Scientist: The target is a putative phage major tail protein from Bacilli: MDIPAFTTLPIEVEGVSLTPRSSSAETGEEGSRQVSATVNPSDATNKAVTYSVSPDAEGLSVSGGGRVSWTADTPAGEYTTTVTTEDGSHTDTHTLTLTDPQEEPEEPGEEGD

The starting nanobody, numbered sequentially along its chain, is: QVQLQESGGGSVQAGGSLTLSCAASGYTDSVDFYGWFRQAPGKENEGVAAIYVFDGYTTYADSVKGRFTISRDNAKDTVYLRMNSLKPEDTAIYYCASDVYYYDYDYNEKYWGQGTQVTVSS

Structure prediction before any mutation:
């Protein structure tokens, strides 16, 4: 005897977005950038997500809550954080640009040559 | 927990300006960033602007860059969205949000305001 499935049907994830889509900071001391994931629709049954960040770099990580962190030793470069939904494996990305600490330029000011 | 209250919404003609305000209260000392989000009729919620508390870094959706400015008054826990050169496609309910870091549990929790309507007529 088959029992009818009259339980509420799962509401599937249709997508995910990260806000902001990009950020930047100077490396040379530790820091972080939190990103916010929005799973659609808002009433999806399983809104669980995971994060990864690439490429690998010294001191670079992302938490389960979307905190992208670096240390003073993390090289300048572009680092992509990817969010992935458990339901349906939808993705979105955030790009962190780390730059070297700014040094004052030693070049003379431009004079009308 | 953080409570957020938006104000400053209204109706303007295209090309006009508005400034939204968001008053934050409660557990504001651990906020990572404040953001403005919007939802237009029939569209998904989208991020518009964010400001990171630690270093004041700001970032914007491409659709609003050069027209919108997010800022924060640290002394008053108030976040602003100055919106210039408004277009009909900017019509939406605008929500303030905060992302709060709970260090001891290594997780973030997001808190939303109730929203304020912005209507831009042609």
């Amino acid at each position: 005897m088959d029992i009818p499935a009259f339980t509420t049907l799962p509401i599937e994830v249709e997508g995910v977005s990260l806000t902001p889509r990009s950020s930047s900071a100077e490396t040379g001391e530790e820091g972080s950038r939190q990103v916010s994931a929005t799973v659609n629709p808002s009433d999806a049954t399983n809104k669980a997500v995971t994060y990864s960040v690439s490429p690998d770099a010294e001191g670079l990580s992302v938490s389960g809550g979307g905190r992208v962190s670096w240390t003073a030793d993390t090289p300048a470069g572009e680092y992509t954080t990817t969010v992935t939904t458990e339901d349906g494996s939808h993705t979105d990305t955030h790009t962190l640009t780390l730059t070297d600490p700014q040094e004052e330029p030693e070049e003379p000011g431009e004079e009308g040559d | 927990q953080v409570q957020l209250q938006e104000s400053g919404g209204g109706s303007v003609q295209a090309g006009g300006s508005l400034t939204l305000s968001c008053a934050a209260s409660g557990y504001t000392d651990s906020v990572d960033f404040y953001g403005w989000f919007r939802q237009a009729p029939g569209k998904e919620n989208e991020g518009v602007a964010a400001i990171y508390v630690f270093d004041g870094y700001t970032t914007y959706a491409d659709s609003v860059k050069g027209r919108f400015t997010i800022s924060r008054d640290n002394a008053k826990d108030t976040v602003y969205l100055r919106m210039n050169s408004l277009k009909p496609e900017d019509t939406a309910i605008y929500y303030c949000a905060s992302d709060v870091y709970y260090y001891d549990y290594d997780y973030n929790e997001k808190y939303w305001g109730q929203g304020t309507q912005v209507t831009v007529s042609s």

Colleague: All structures and outcomes here are computed; none is measured.

Scientist: The first round makes F33L in the binder's CDR1, with D99S and Y101F in CDR3. Is that a stronger predicted binder than the parent, or a weaker one?

Colleague: A weaker one. In the parent, F33 lies against target Q34, V35 and S36, D99 against Q34, and Y101 against R67. The variant has no reliable pose, and the three mutations can't be judged separately.

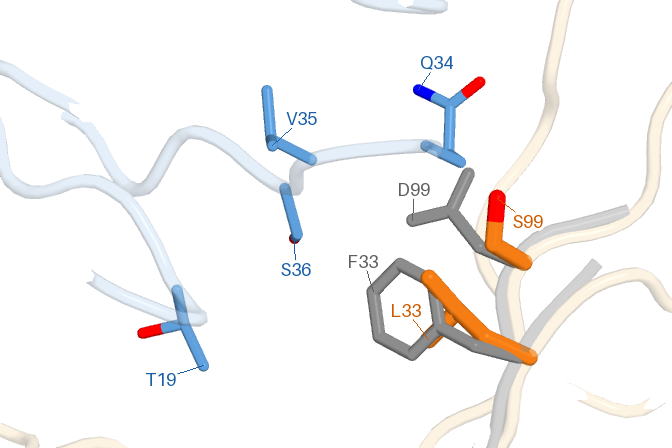
F33L and D99S on the parent's pose near target Q34, V35 and S36, with old side chains gray, new ones orange and target residues blue. In every panel, a dashed line is a polar contact in that particular model; the text follows the consensus of the predictions, so the two can differ.

Scientist: N108L, in CDR3: keep or toss?

Colleague: Toss; predicted binding worsens. N108 touches and hydrogen-bonds to target Q34. Leucine is similar in size but can't form that bond, which may explain why the variant finds no dependable placement.

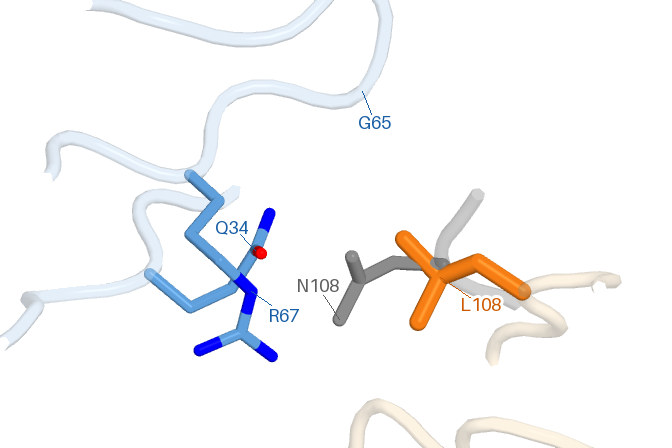
N108L on the parent's pose, near target Q34, G65 and R67.

Scientist: Does F33L alone compromise binding?

Colleague: Yes, by prediction it does, and the pose becomes uncertain. In this parent, the broad ring probably covers target Q34 through S36 better than leucine can.

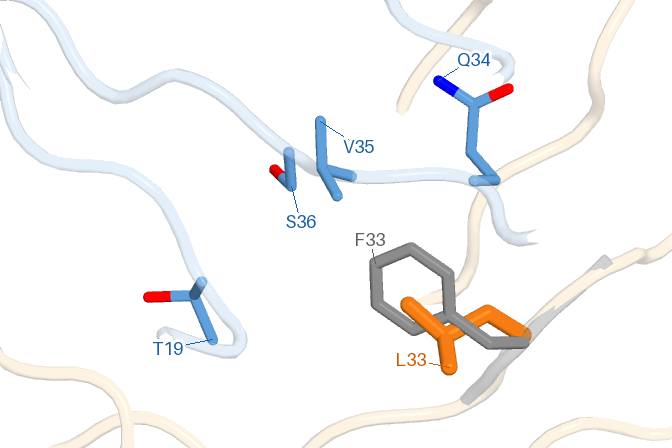
F33L on the parent's pose, near target Q34, V35 and S36.

Scientist: If a variant with Y52T and T59Q in CDR2, plus D99R, were built, would it beat the parent?

Colleague: Probably not; it's predicted to fall short, with no clear pose. Y52 contacts target P20, R33 and Q34 and bonds to Q34's backbone. T59 touches P20 and bonds to the S22 backbone, while D99 rests against Q34. Disturbing any of these could be responsible.

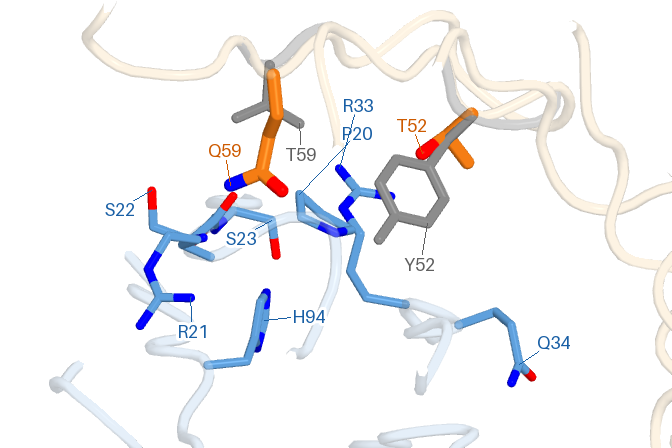
T59Q and Y52T on the parent's pose, near target P20, S22, R33 and Q34.

Scientist: Take F33L, Y52D and N108F together. Stronger or weaker?

Colleague: Far stronger in the prediction, so this becomes the parent. The pose shifts. D52 gives up tyrosine's packing but still bonds to the target's Q34 backbone, and it forms a salt bridge with target R67. L33 touches only Q34, and F108 sits against target G65, where asparagine had bonded to Q34.

Elsewhere, binder D99 now touches and bonds to target S36, and Y101 reaches target G64. Binder D32 loses its R67 salt bridge, while framework F37 and E44 leave target T19 and N40. The credit belongs to the combination: F33L hurt on its own, so its effect may depend on the pose.

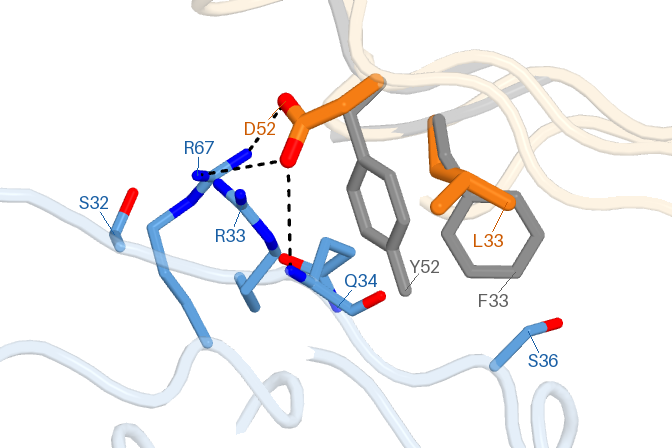
Y52D and F33L, with the old binder laid onto the new pose, near target Q34, S36 and R67.

Scientist: Keep or toss D99S by itself?

Colleague: Toss; modelled binding gets much worse. Serine preserves the hydrogen bond to target S36 but loses the packing. Binder K110 trades its bond to the target's A37 backbone and its packing on T38 for a bond to T38. Binder Y57 gains contacts with target S23 and S24, without rescuing the design. I infer that aspartate's reach or charge matters beyond that one bond.

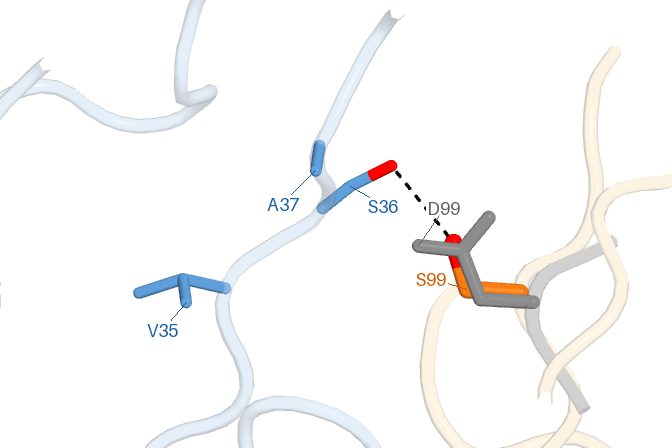
D99S beside target V35, S36 and A37.

Scientist: Do Y101F, F108D and K110Y, all in CDR3, compromise binding?

Colleague: Yes, severely, according to the prediction, and no trustworthy pose emerges. Y101 lies on target G64 and G65, and F108 on G65. Glycines leave the backbone exposed, which can suit flat rings. K110 bonds to target S36 and the A37 backbone and touches T38. Both patches change, so the cause is unresolved.

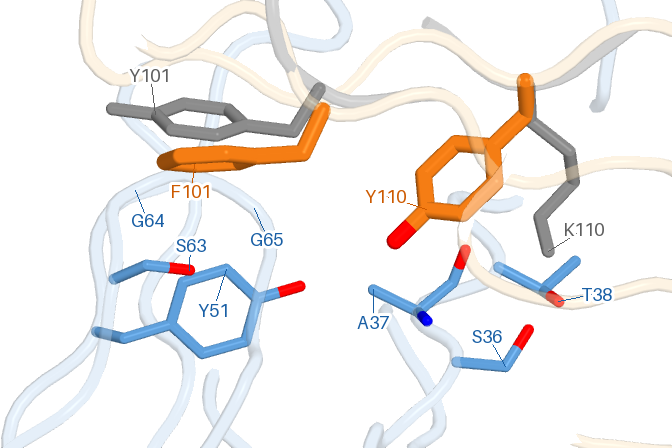
K110Y and Y101F on the parent's pose, near target S36, T38, G64 and G65.

Scientist: Would D32S in CDR1, with T59R and K110Y, beat the parent?

Colleague: Probably not; it's expected to fall far short, and its placement is unclear. D32 sits against target Q34 and T59 against P20, while K110 supplies those hydrogen bonds. Removing an acid and adding a bulky arginine might both be awkward on a surface bearing R33 and R67, but neither is isolated.

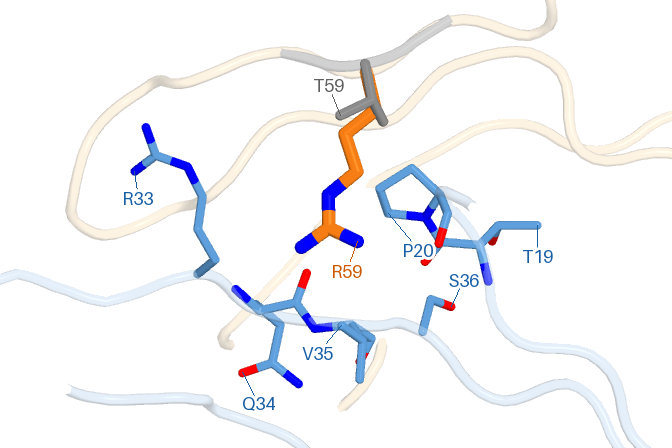
T59R on the parent's pose, near target T19, P20 and R33.

Scientist: Which describes L33F, Y57F and T59R together: stronger or weaker?

Colleague: Much weaker, as computed, without a settled pose. L33 touches target Q34, Y57 in CDR2 lies against target R33, and T59 meets P20. Restoring the original phenylalanine could crowd the shifted interface, though the lost hydroxyl or the added arginine could equally be at fault.

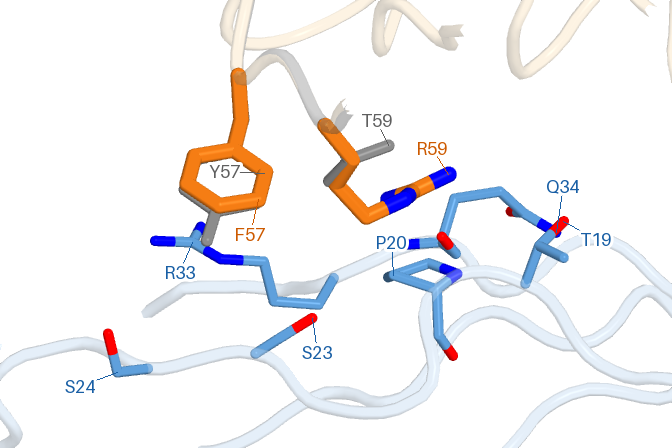
Y57F and T59R on the parent's pose, near target P20, S23, S24 and R33.

Scientist: And K110T alone, keep or toss?

Colleague: Toss; predicted binding drops sharply and the pose is no longer reliable. Lysine's long chain lies along target T38 while it bonds to S36 and the A37 backbone. Threonine is polar too, but probably too short to do both jobs.

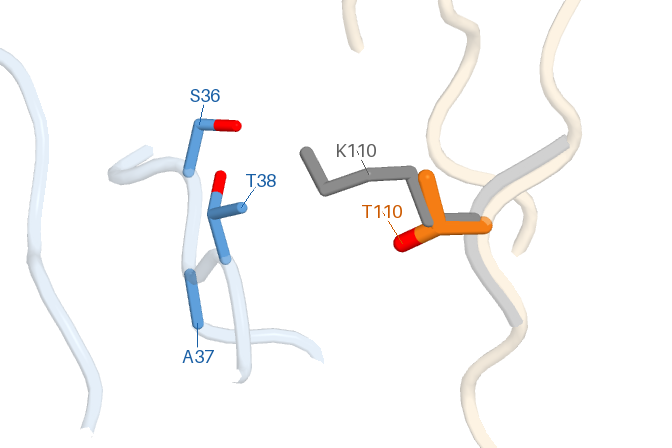
K110T on the parent's pose, near target S36, A37 and T38.

Scientist: Does reverting with D52Y compromise binding?

Colleague: Yes, heavily, in the model, and no convincing pose remains. D52 pairs with target R67 and bonds to the Q34 backbone. Tyrosine made a backbone bond in the starting design, but it can't supply a salt bridge. This single reversion suggests that the shifted pose depends on the aspartate.

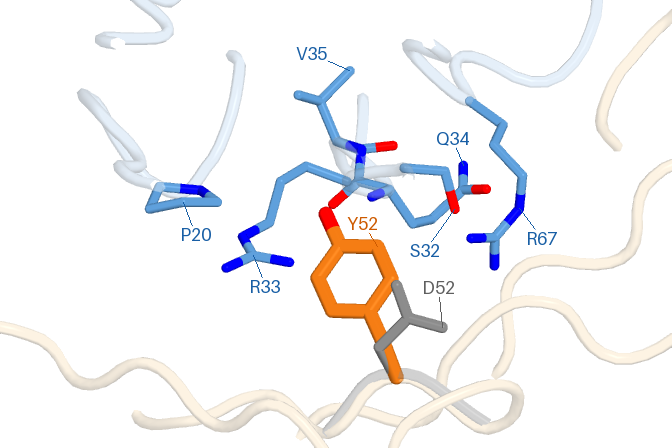
D52Y on the parent's pose, near target R33, Q34 and R67.

Scientist: Suppose D52T and F54L in CDR2 were combined with D106N in CDR3. Would that outdo the parent?

Colleague: Unlikely; the prediction puts it far behind, with an uncertain pose. F54 only grazes target S32 and R67, and D106 just brushes G64. Losing D52's salt bridge is the natural suspect, given the reversion, although this round doesn't separate the three.

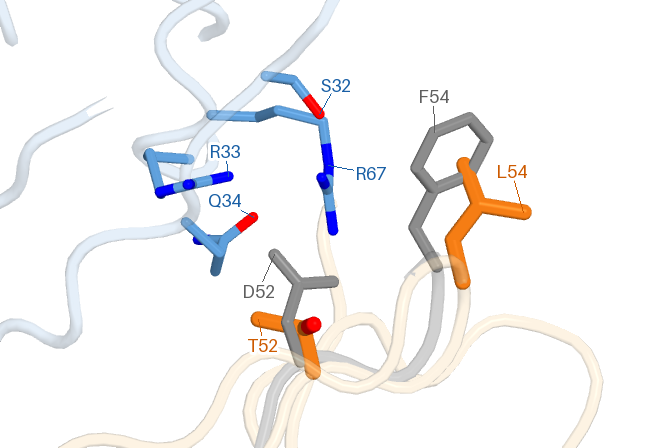
D52T and F54L on the parent's pose, near target S32, Q34 and R67.

Scientist: Is Y57Q a stronger binder or a weaker one?

Colleague: A far weaker one, by prediction. Tyrosine lies against target R33, whereas glutamine only skims S32 and R33. Binder D55 loses its salt bridge to R33, and D32 leaves target Q34, though F54 gains contact with R67. Aromatic rings pair well with arginine, so this one may help hold R33 where D55 can reach it.

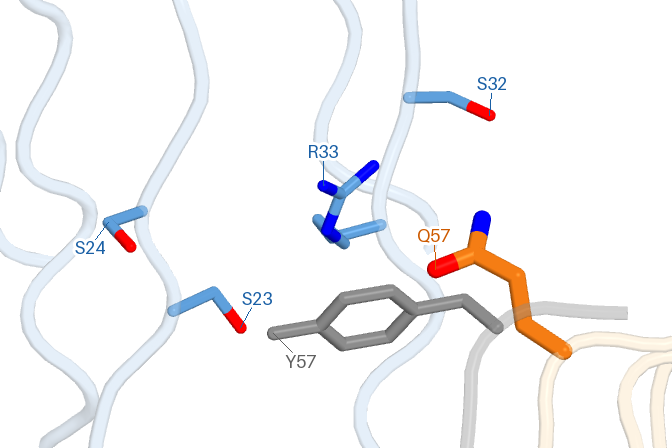
Y57Q near target S23, S24, S32 and R33.

Scientist: T59A: keep or toss?

Colleague: Keep; predicted binding improves greatly, and this is the new parent. Alanine touches target P20, as threonine did. The gains come elsewhere: binder F37 returns to target T19, Y57 meets S23, and D32 makes a backbone hydrogen bond with R67. Threonine had already lost its S22 bond when the pose shifted, so trimming it plausibly lets the binder settle closer at little cost.

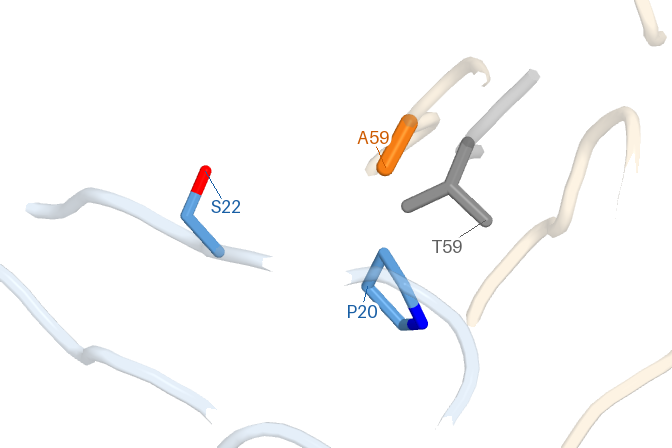
T59A beside target P20 and S22.

Scientist: Does A59V compromise binding?

Colleague: Yes, the computed loss is large. Valine still touches target P20, but binder K110 no longer packs against T38. That small contact change hardly explains the drop. Valine branches as threonine does, and both trail alanine, which suggests that space here is tight.

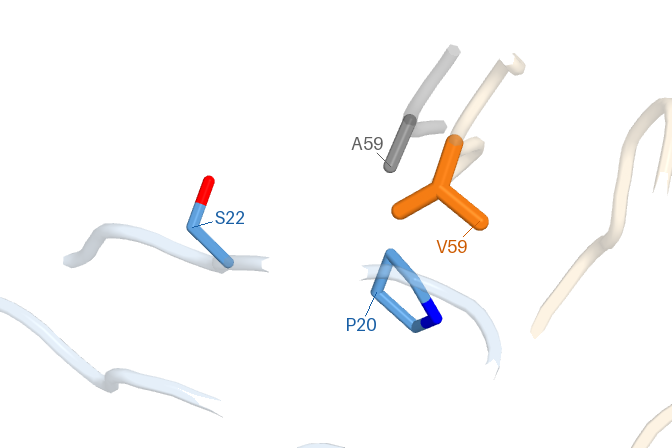
A59V beside target P20 and S22.

Scientist: If built, would Y57V, D99F and Y101F together beat the parent?

Colleague: Probably not; they're predicted to do far worse, with no dependable pose. Y57 contacts target S23 and R33 and bonds to the S24 backbone. D99 bonds to S36, and Y101 covers G64 and G65. All three replacements remove polar groups, but their individual costs are unknown.

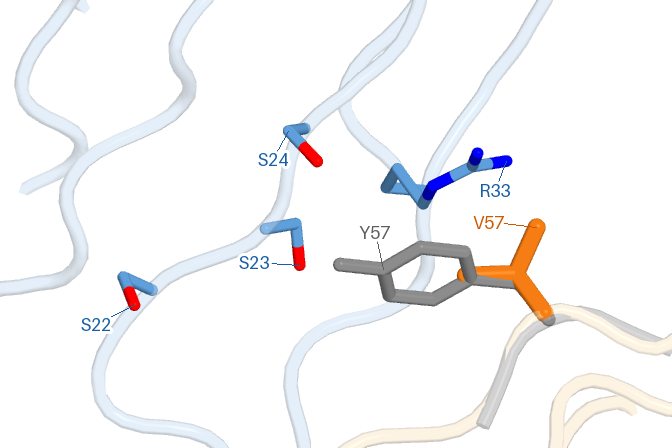
Y57V on the parent's pose, near target S23, S24 and R33.

Scientist: What about L33V, stronger or weaker?

Colleague: Much weaker, in the prediction. Valine still touches target Q34, but framework F37 and W112 lose their contacts with target T19 and T38. The shorter, earlier-branching side chain may change how the whole binder sits.

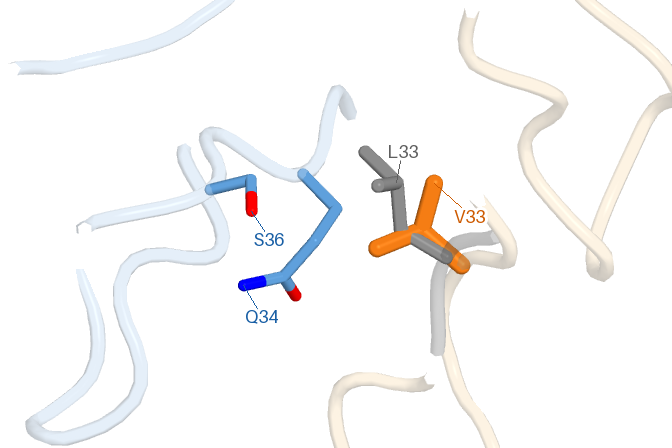
L33V beside target Q34 and S36.

Scientist: Keep or toss K110Y on its own?

Colleague: Toss; expected binding falls steeply, and the pose is unresolved. K110 bonds to target S36 and lies against T38. Since short threonine and bulky tyrosine both lose, the site seems to need lysine's flexible reach, its charge, or both.

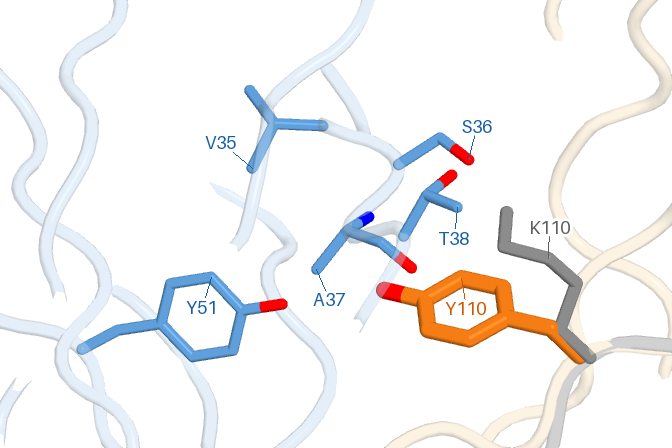
K110Y on the parent's pose, near target S36, A37 and T38.

Scientist: Which design comes out best overall?

Colleague: The one carrying F33L, Y52D, T59A and N108F, with a confidently modelled interface and far better predicted binding than the start: QVQLQESGGGSVQAGGSLTLSCAASGYTDSVDLYGWFRQAPGKENEGVAAIDVFDGYTAYADSVKGRFTISRDNAKDTVYLRMNSLKPEDTAIYYCASDVYYYDYDYFEKYWGQGTQVTVSS

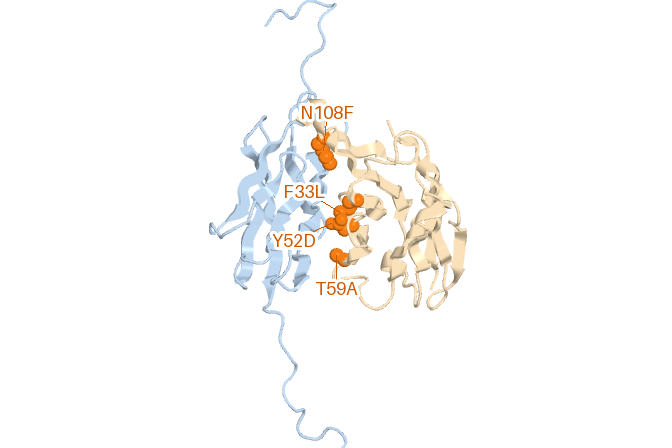
The final complex, with the target pale blue, the binder pale orange and side chains that differ from the start as orange spheres.

Scientist: So what does this target want from a binder?

Colleague: The predictions favor acids facing its two arginines: binder D52 for target R67, and D55 for R33, with the Y57 ring alongside. Along the target's Q34 to T38 stretch, they favor leucine at binder position 33, aspartate at 99 and lysine at 110. Position 59 does best with a small alanine against target P20, and framework F37 and W112 add packing on T19 and T38. Aromatics at 101 and 108 accompany the better pose, though neither is tested alone.

In this pose, the predictions argue against removing the acid at 52 or the ring at 57, branching at 59, shortening 33 or 99, and swapping lysine 110 for something short or aromatic.